# Nanobody variants against a putative pterin-4-alpha-carbinolamine dehydratase

Target, putative pterin-4-alpha-carbinolamine dehydratase: MVSLIEKNQLDSFIEKNPSWIIDNKTIKKEFKFENFIEAFGFMSKVALLSEKIDHHPDWQNIYNKVKINLTTHDKGGITTNDIKLAEAIDKLINS

Starting nanobody, numbered sequentially along the chain: EVQLLESGGGEVQPGGSLRLSCAASGFTFENSYMSWYRQAPGKQREWVSVIKNARRIRYAESVKGRFTISRDNAKNTLYLQMSSLRAEDTAVYYCARYNSDDDDYVDTSWGQGTLVTVKP

Predicted starting complex, target first:
């Protein structure tokens, strides 16, 4: 059961995760890798996380760059699922 | 209408210092989340620092101890004091305001940027 994120939760997320940019009720981050294989490997891991959470990004890959946009379309904004996925994605990069 | 105007960029030698300013208007500046980001040629934009107030300040690891973010609420101005500058600090620096005051428009507002060049 998911609802739009509360203002204080969103503020806390931005303060802790400033590499994610809020734009038009969407949180966005770009990732750059050494080459396509590293980028694709990252995307494969994100796909598994997305299936586990049952929440999927709007994303784009061009060679070694992956742009990830997270929003909950049927709720019209950012939900706790968006935040959960964003944090899980960052843990992939940091581990 | 939100306006953010950066200034203070220029050329500096390694080890030098610059102070960037961002004049803000069109919103309630006090207690807003204000940030600096930068973008080097050919690189993605990266976060540098954020401030809400004197107790709520954070820095990217790459600038800790060298950069100081501050604000003057009476002048609606955000500052970034940069010292011990290095070649990798060369970038366009952007002032940014995180907007969560309007339930319909949660976004980030950006200035046009000011160029900092650290030359050998």
């Amino acid at each position: 059961m998911v609802s739009l994120i509360e203002k204080n939760q969103l503020d806390s997320f931005i303060e802790k995760n400033p590499s994610w940019i809020i734009d038009n009720k969407t949180i966005k981050k770009e990732f750059k890798f050494e080459n396509f294989i590293e980028a694709f490997g990252f995307m494969s891991k994100v796909a598994l996380l997305s299936e586990k959470i049952d929440h999927h990004p709007d994303w784009q890959n061009i060679y070694n760059k992956v742009k990830i946009n997270l929003t909950t379309h049927d709720k019209g904004g950012i939900t706790t699922n968006d935040i959960k996925l964003a944090e899980a994605i960052d843990k992939l990069i940091n581990s | 209408e939100v306006q953010l105007l950066e200034s203070g960029g220029g050329e500096v030698q390694p080890g030098g210092s610059l102070r960037l300013s961002c004049a803000a208007s069109g919103f309630t500046f006090e207690n807003s989340y204000m940030s600096w980001y930068r973008q080097a040629p050919g690189k993605q934009r990266e976060w540098v620092s954020v401030i809400k107030n004197a107790r709520r300040i954070r820095y990217a690891e790459s600038v800790k101890g060298r950069f100081t973010i501050s604000r003057d609420n009476a002048k609606n101005t955000l500052y970034l004091q940069m010292s011990s500058l290095r070649a990798e600090d060369t970038a366009v620096y952007y002032c940014a305001r995180y907007n969560s005051d309007d339930d319909d428009y949660v976004d980030t507002s950006w200035g046009q940027g000011t160029l900092v060049t650290v030359k050998p």

All structures and binding effects described here are computed predictions, not experimental measurements.

## 1. D107N

What happens when D107N removes a charge from the binder's CDR3?

Predicted affinity stays about the same, so the starting design remains the reference, the best design so far. Binder Asp107 rests against target Asp23, whereas Asn107 only grazes target Ile22, Asp23 and Asn24. Any relief from separating two acids may be offset by the looser contact.

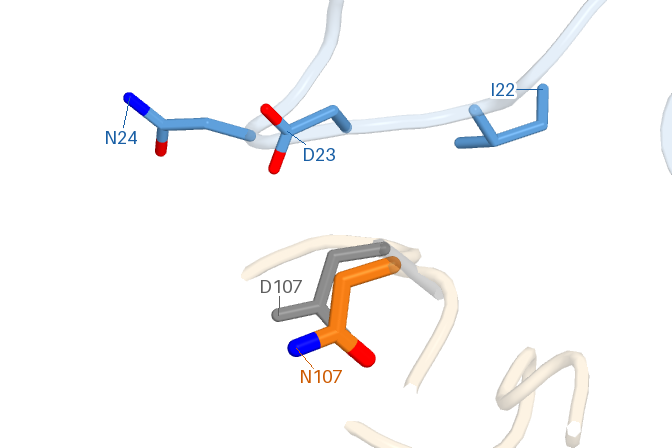
D107N near target Ile22, Asp23 and Asn24, with the old side chain gray, the new one orange and target residues blue. Here and below, any dashes link polar atoms that lie close in one sampled model; the text counts only contacts that most of the models share.

## 2. Y33L+Y105A

How does the binder respond to losing two tyrosines in Y33L+Y105A?

The pair is expected to enhance affinity and becomes the reference. In CDR1, Leu33 gives up tyrosine's hydrogen bond to target Glu15 but still packs against target Asp11 and Glu15, adding nonpolar Ile14 on the same helix. CDR3 position 105 hardly reaches target Lys25 in either form.

Elsewhere, binder Lys52 gains a salt bridge to target Asp11, while binder Tyr98 loses contact with target Asp11 and Ile22. A better hydrophobic fit on the helix is plausible, but neither change can be credited alone.

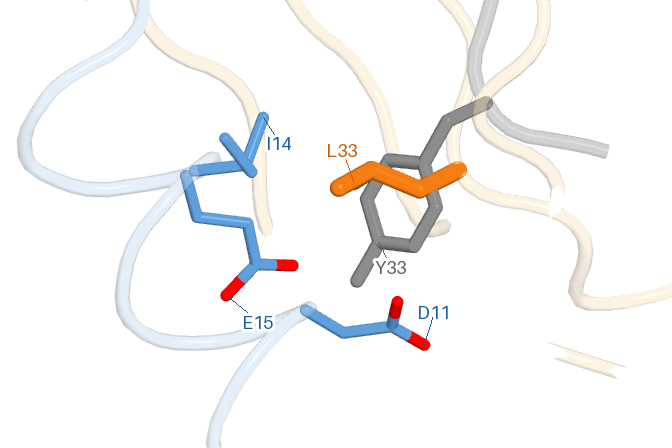
Y33L beside target Asp11, Ile14 and Glu15.

## 3. V106A

Does trimming a CDR3 side chain with V106A matter?

Affinity is expected to hold steady, and the reference keeps valine. Alanine loses the packing against target Lys25 but preserves the hydrogen bond between their backbones, which suggests that this side-chain contact contributes little.

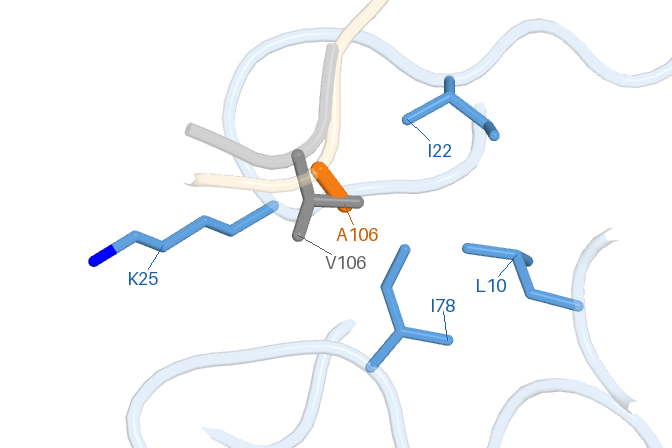
V106A among target Leu10, Ile22, Lys25 and Ile78.

## 4. T108I

What follows when T108I makes this CDR3 position nonpolar?

The change is expected to reduce affinity sharply and is dropped. Binder Thr108 hydrogen-bonds to the backbone of target strand residue Ile22 through both its own backbone and its hydroxyl. Isoleucine lacks that hydroxyl, a likely cause, although the variant cannot be placed reliably enough to inspect its contacts.

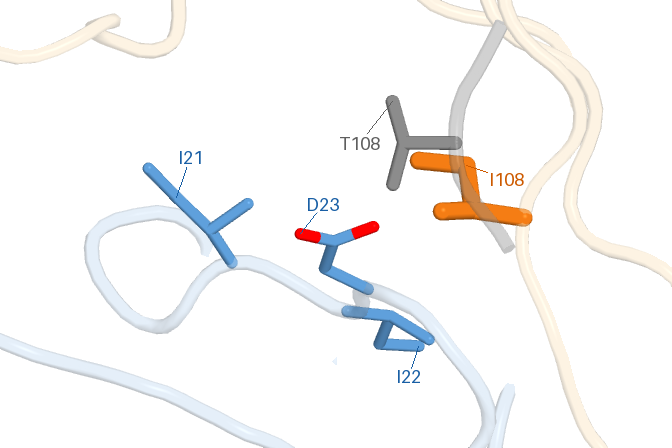
T108I alongside target Ile21, Ile22 and Asp23.

## 5. V106Y

What does an aromatic ring do at binder position 106 in V106Y?

It leaves predicted affinity essentially unchanged, and the reference stands. Tyrosine keeps the backbone bond to target Lys25, trades packing there for target Ile5 and Leu10, and hydrogen-bonds to the backbones of target Ile5 and Lys7. Binder Lys52 also ends up near the like-charged target Lys7. New contacts need not add up to a net gain.

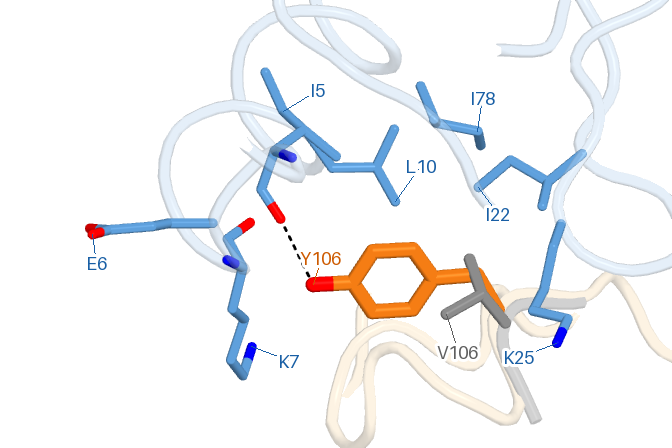
V106Y with target Ile5, Lys7, Leu10 and Lys25.

## 6. L33R+R58Y

How does L33R+R58Y, spanning CDR1 and CDR2, compare with the reference?

This variant is expected to reduce affinity greatly and is set aside. In the reference, binder Leu33 covers target Asp11, Ile14 and Glu15, while binder Arg58 lies against target Glu15 and Lys16 and hydrogen-bonds to their backbones. The variant yields no dependable binding geometry, and either change could be responsible.

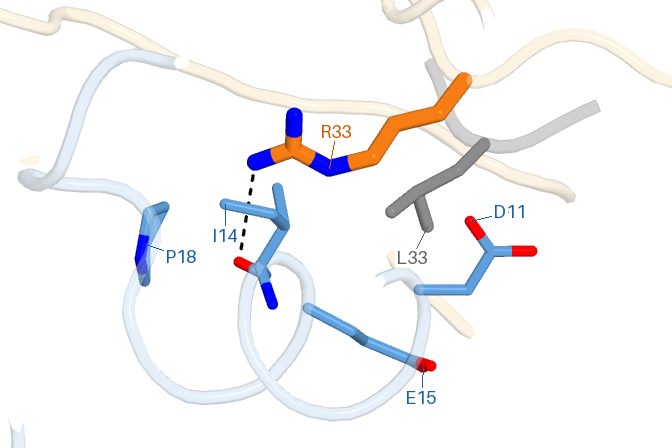
L33R near target Asp11, Ile14, Glu15 and Pro18.

## 7. L33K

What if L33K alone gives the binder a positive charge near the target's acidic helix residues?

A large drop in affinity is predicted, so leucine stays. Target Asp11 and Glu15 might seem natural partners for lysine, but binder Leu33 also touches target Ile14 between them. That nonpolar spot may tolerate charge poorly, though the modelled complex is too uncertain to confirm this.

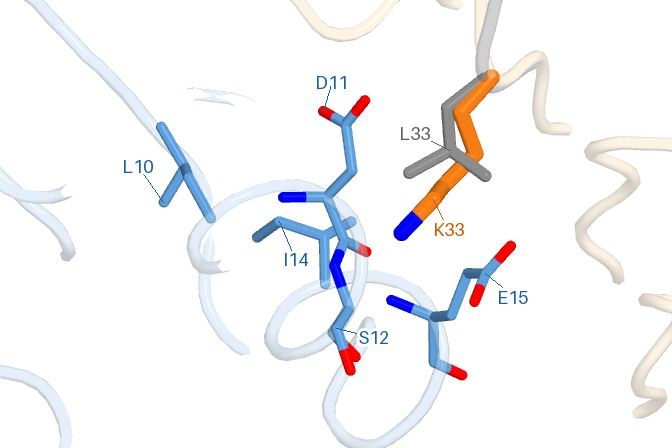
L33K laid onto the earlier design's pose, near target Asp11, Ile14 and Glu15.

## 8. D103S

What comes of D103S, which puts a small neutral residue in CDR3?

The change is expected to enhance affinity and is carried forward. Binder Asp103 only brushes target Lys25, whereas Ser103 settles against Leu4 in a target loop. Binder Val106 also gains packing with target Leu10 and Ile22, although binder Lys52 nears target Lys7. Removing the charge may let CDR3 sit closer to these hydrophobic residues.

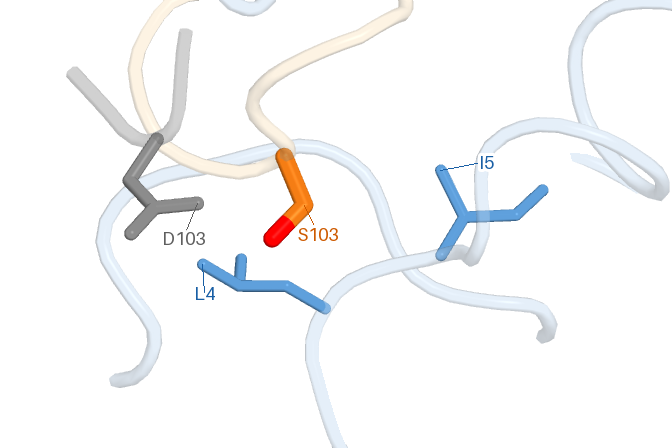
D103S near target Leu4 and Ile5, with the old binder laid onto the new pose.

## 9. D107M

How does the binder fare when D107M exchanges an acid for a flexible nonpolar chain?

Methionine is expected to reduce affinity substantially and is not kept. Binder Asp107, though close to the like-charged target Asp23, hydrogen-bonds to the backbone of target Asn24. Met107 merely skims this stretch, and other contacts disappear, including the hydrogen bond from binder Gln44 to target Glu30. Since asparagine is tolerated in variant 1, polarity seems to matter more here than charge.

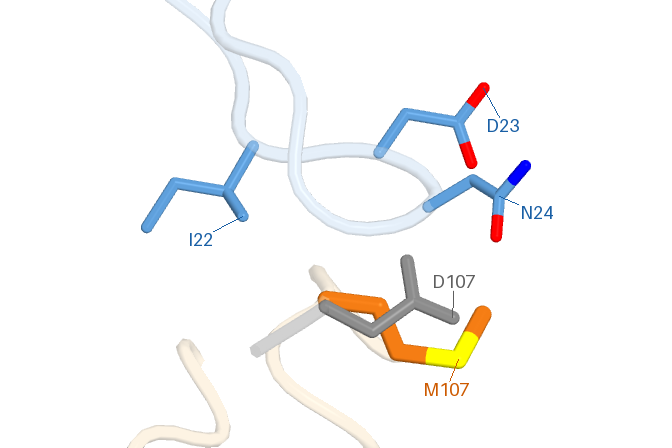
D107M beside target Ile22, Asp23 and Asn24.

## 10. D104G+D107L

What is the effect of replacing two CDR3 acids through D104G+D107L?

Together they are expected to reduce affinity steeply, leaving the reference in place. Binder position 104 makes little contact before or after. Leu107 packs against target Asn24 and Lys25 but lacks aspartate's hydrogen bond. The binder also shifts, losing hydrogen bonds from its Gln44 to target Glu30 and from its Ser100 to target Lys7 and Asp11. The result echoes D107M, but glycine's flexibility could contribute too.

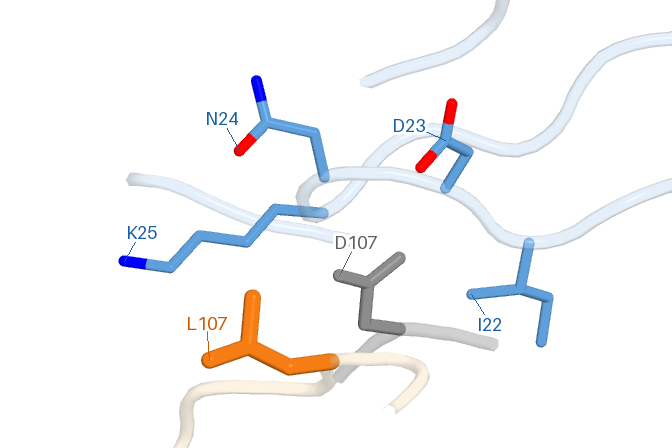
D107L with target Ile22, Asp23, Asn24 and Lys25.

## 11. S100L

What happens when S100L swaps a CDR3 hydroxyl for a branched hydrocarbon?

This change is expected to enhance affinity, making the variant the new reference. Binder Ser100 hydrogen-bonds to target Lys7 and Asp11 and touches Leu10. Leucine gives up those bonds and lies across target Leu10, Asp11 and Ile14. Burying the helix's nonpolar face probably outweighs hydrogen bonds that water can replace.

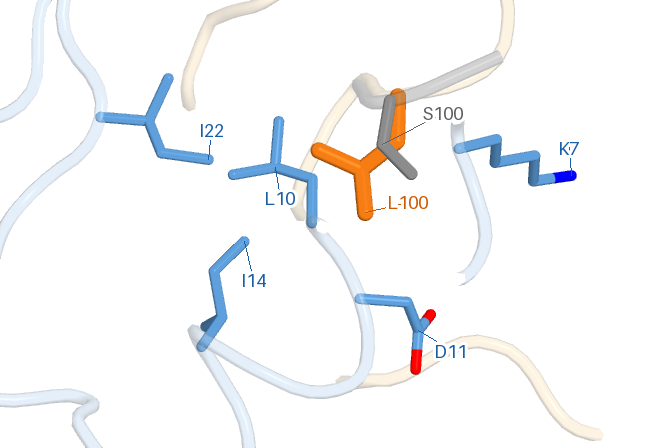
S100L among target Lys7, Leu10, Asp11, Ile14 and Ile22.

## 12. L100E

How does a negative charge fare at the same binder position in L100E?

Predicted affinity falls far below that of the reference, which keeps leucine. Glutamate touches target Lys7 but loses the packing on target Leu10, Asp11 and Ile14, and the binder moves. Its carboxylate lies close to that of Asp11, so repulsion probably compounds the loss of hydrophobic contact.

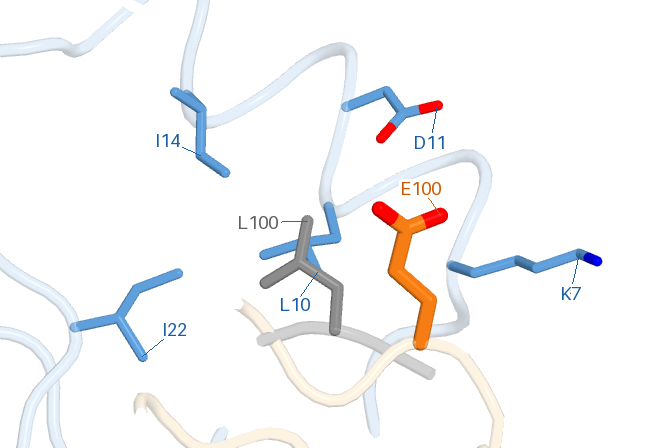
L100E near target Lys7, Leu10, Asp11 and Ile14.

## 13. R56K+R58E

What does replacing two CDR2 arginines with R56K+R58E do?

The pair is expected to reduce affinity markedly and is discarded. Binder Lys56 preserves the salt bridge to target Glu15. Glu58, however, loses arginine's hydrogen bonds to the backbones of target Glu15 and Lys16 and scarcely meets the target. Glutamate cannot donate such bonds, making R58E the likelier cause, though it is not tested alone.

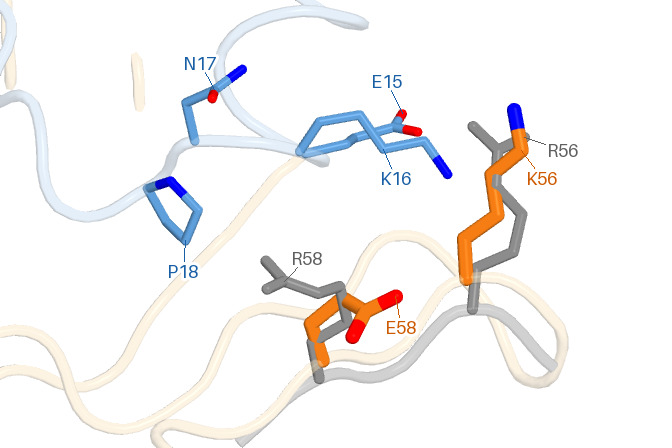
R56K+R58E beside target Glu15, Lys16, Asn17 and Pro18.

## 14. D104V

Does D104V, which makes a CDR3 acid nonpolar, alter the prediction?

Expected affinity is much the same, so the reference is retained. Both side chains make only glancing contact with target Leu4 and Lys25. This acid appears dispensable, which points toward D107L as the problem in variant 10, although valine is an imperfect stand-in for glycine.

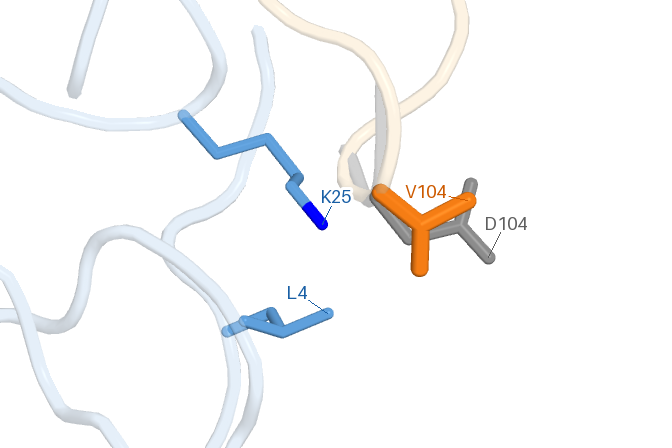
D104V near target Leu4 and Lys25.

## 15. D107M

How does D107M behave now that the binder carries Leu100?

It is again expected to reduce affinity greatly, and aspartate stays. The hydrogen bond to the backbone of target Asn24 gives way to marginal contacts, and binder Leu100 loses its packing on target Ile14. A polar residue at 107 may help position the rest of CDR3.

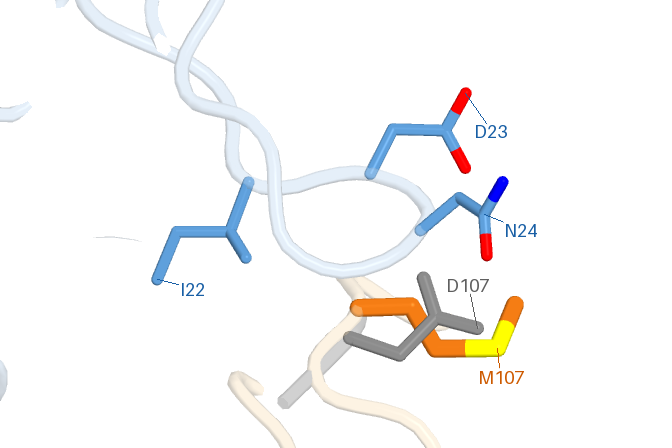
D107M alongside target Ile22, Asp23 and Asn24.

## 16. Y98L+L100Y

What if two CDR3 residues trade places in Y98L+L100Y?

The swap is expected to reduce affinity severely and is not adopted. In the reference, both binder residues touch target Ile14. Afterwards neither does: Leu98 meets target Leu10 and Ile22, while Tyr100 leans on target Lys7 and hydrogen-bonds to Asp11.

Binder Ala105 gains packing, but the salt bridge from binder Asp101 to target Lys7 is lost. Uncovering Ile14 is a plausible explanation, though the two changes cannot be separated.

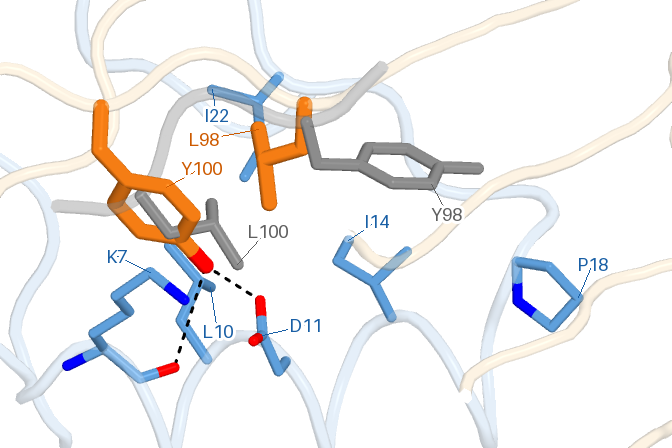
Y98L+L100Y among target Lys7, Leu10, Asp11, Ile14 and Ile22.

## 17. L100K

How does a positive charge fare at binder position 100 in L100K?

A large loss of affinity is predicted, so the reference is unchanged. Lysine forms a salt bridge with target Asp11 and packs against target Lys7 and Leu10, but no longer contacts Ile14. Binder Val106 also loses packing with target Leu10 and Ile22. Charge pairing apparently cannot make up for the lost nonpolar contact.

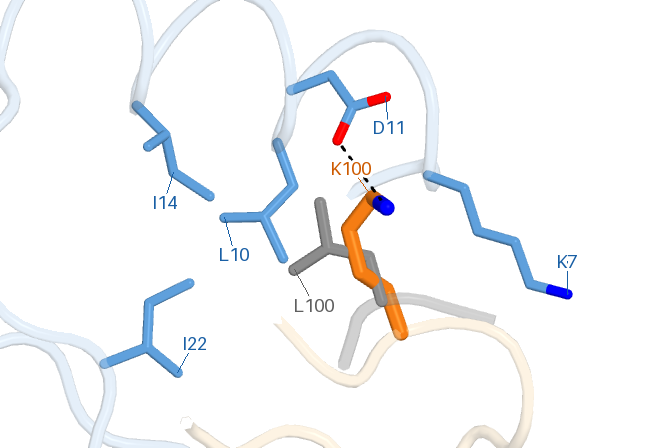
L100K near target Lys7, Leu10, Asp11, Ile14 and Ile22.

## The final design

The best design overall carries Y33L+S100L+D103S+Y105A. Its interface is modelled with confidence, and the changes together are expected to enhance affinity greatly over the start.

Final sequence: EVQLLESGGGEVQPGGSLRLSCAASGFTFENSLMSWYRQAPGKQREWVSVIKNARRIRYAESVKGRFTISRDNAKNTLYLQMSSLRAEDTAVYYCARYNLDDSDAVDTSWGQGTLVTVKP

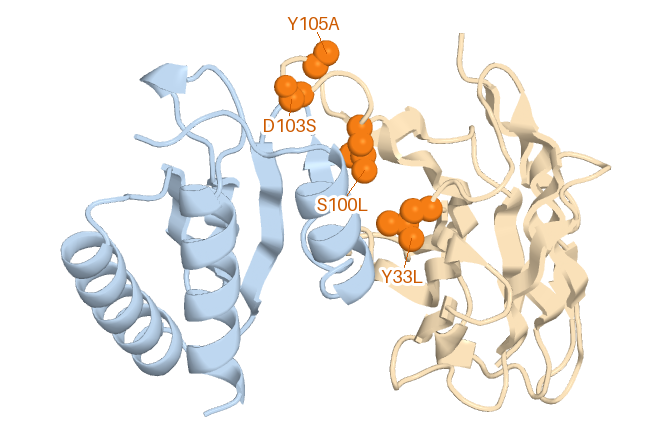
The whole final complex, with the target pale blue, the binder pale orange and side chains that differ from the start as orange spheres.

## What this target wants from a binder

The predictions favor nonpolar cover over target Leu10 and Ile14. Leucine at binder position 100 is the clearest case, with Tyr98 and Leu33 also meeting Ile14, although Leu33's advantage over tyrosine is not isolated. Charges fit around this patch: binder Lys52, Arg56 and Asp101 pair with target Asp11, Glu15 and Lys7, respectively.

They also favor side chains that hydrogen-bond to the target's backbone: binder Thr108 to Ile22, Asp107 to Asn24 and, less certainly, Arg58 to Glu15 and Lys16. Small, neutral serine is preferred to aspartate at binder position 103, beside target Leu4. Framework residues Tyr37, Gln44 and Trp47 add contacts with target Pro18, Ile21 and Glu30, but their importance is untested. Binder positions 104 and 106 tolerate the single changes tried.

The predictions argue against a positive charge at binder position 33, either charge at 100, hydrophobic replacements at 107 or 108, and swapping residues 98 and 100. Both variants that replace Arg58 also fare badly, so it is safer kept.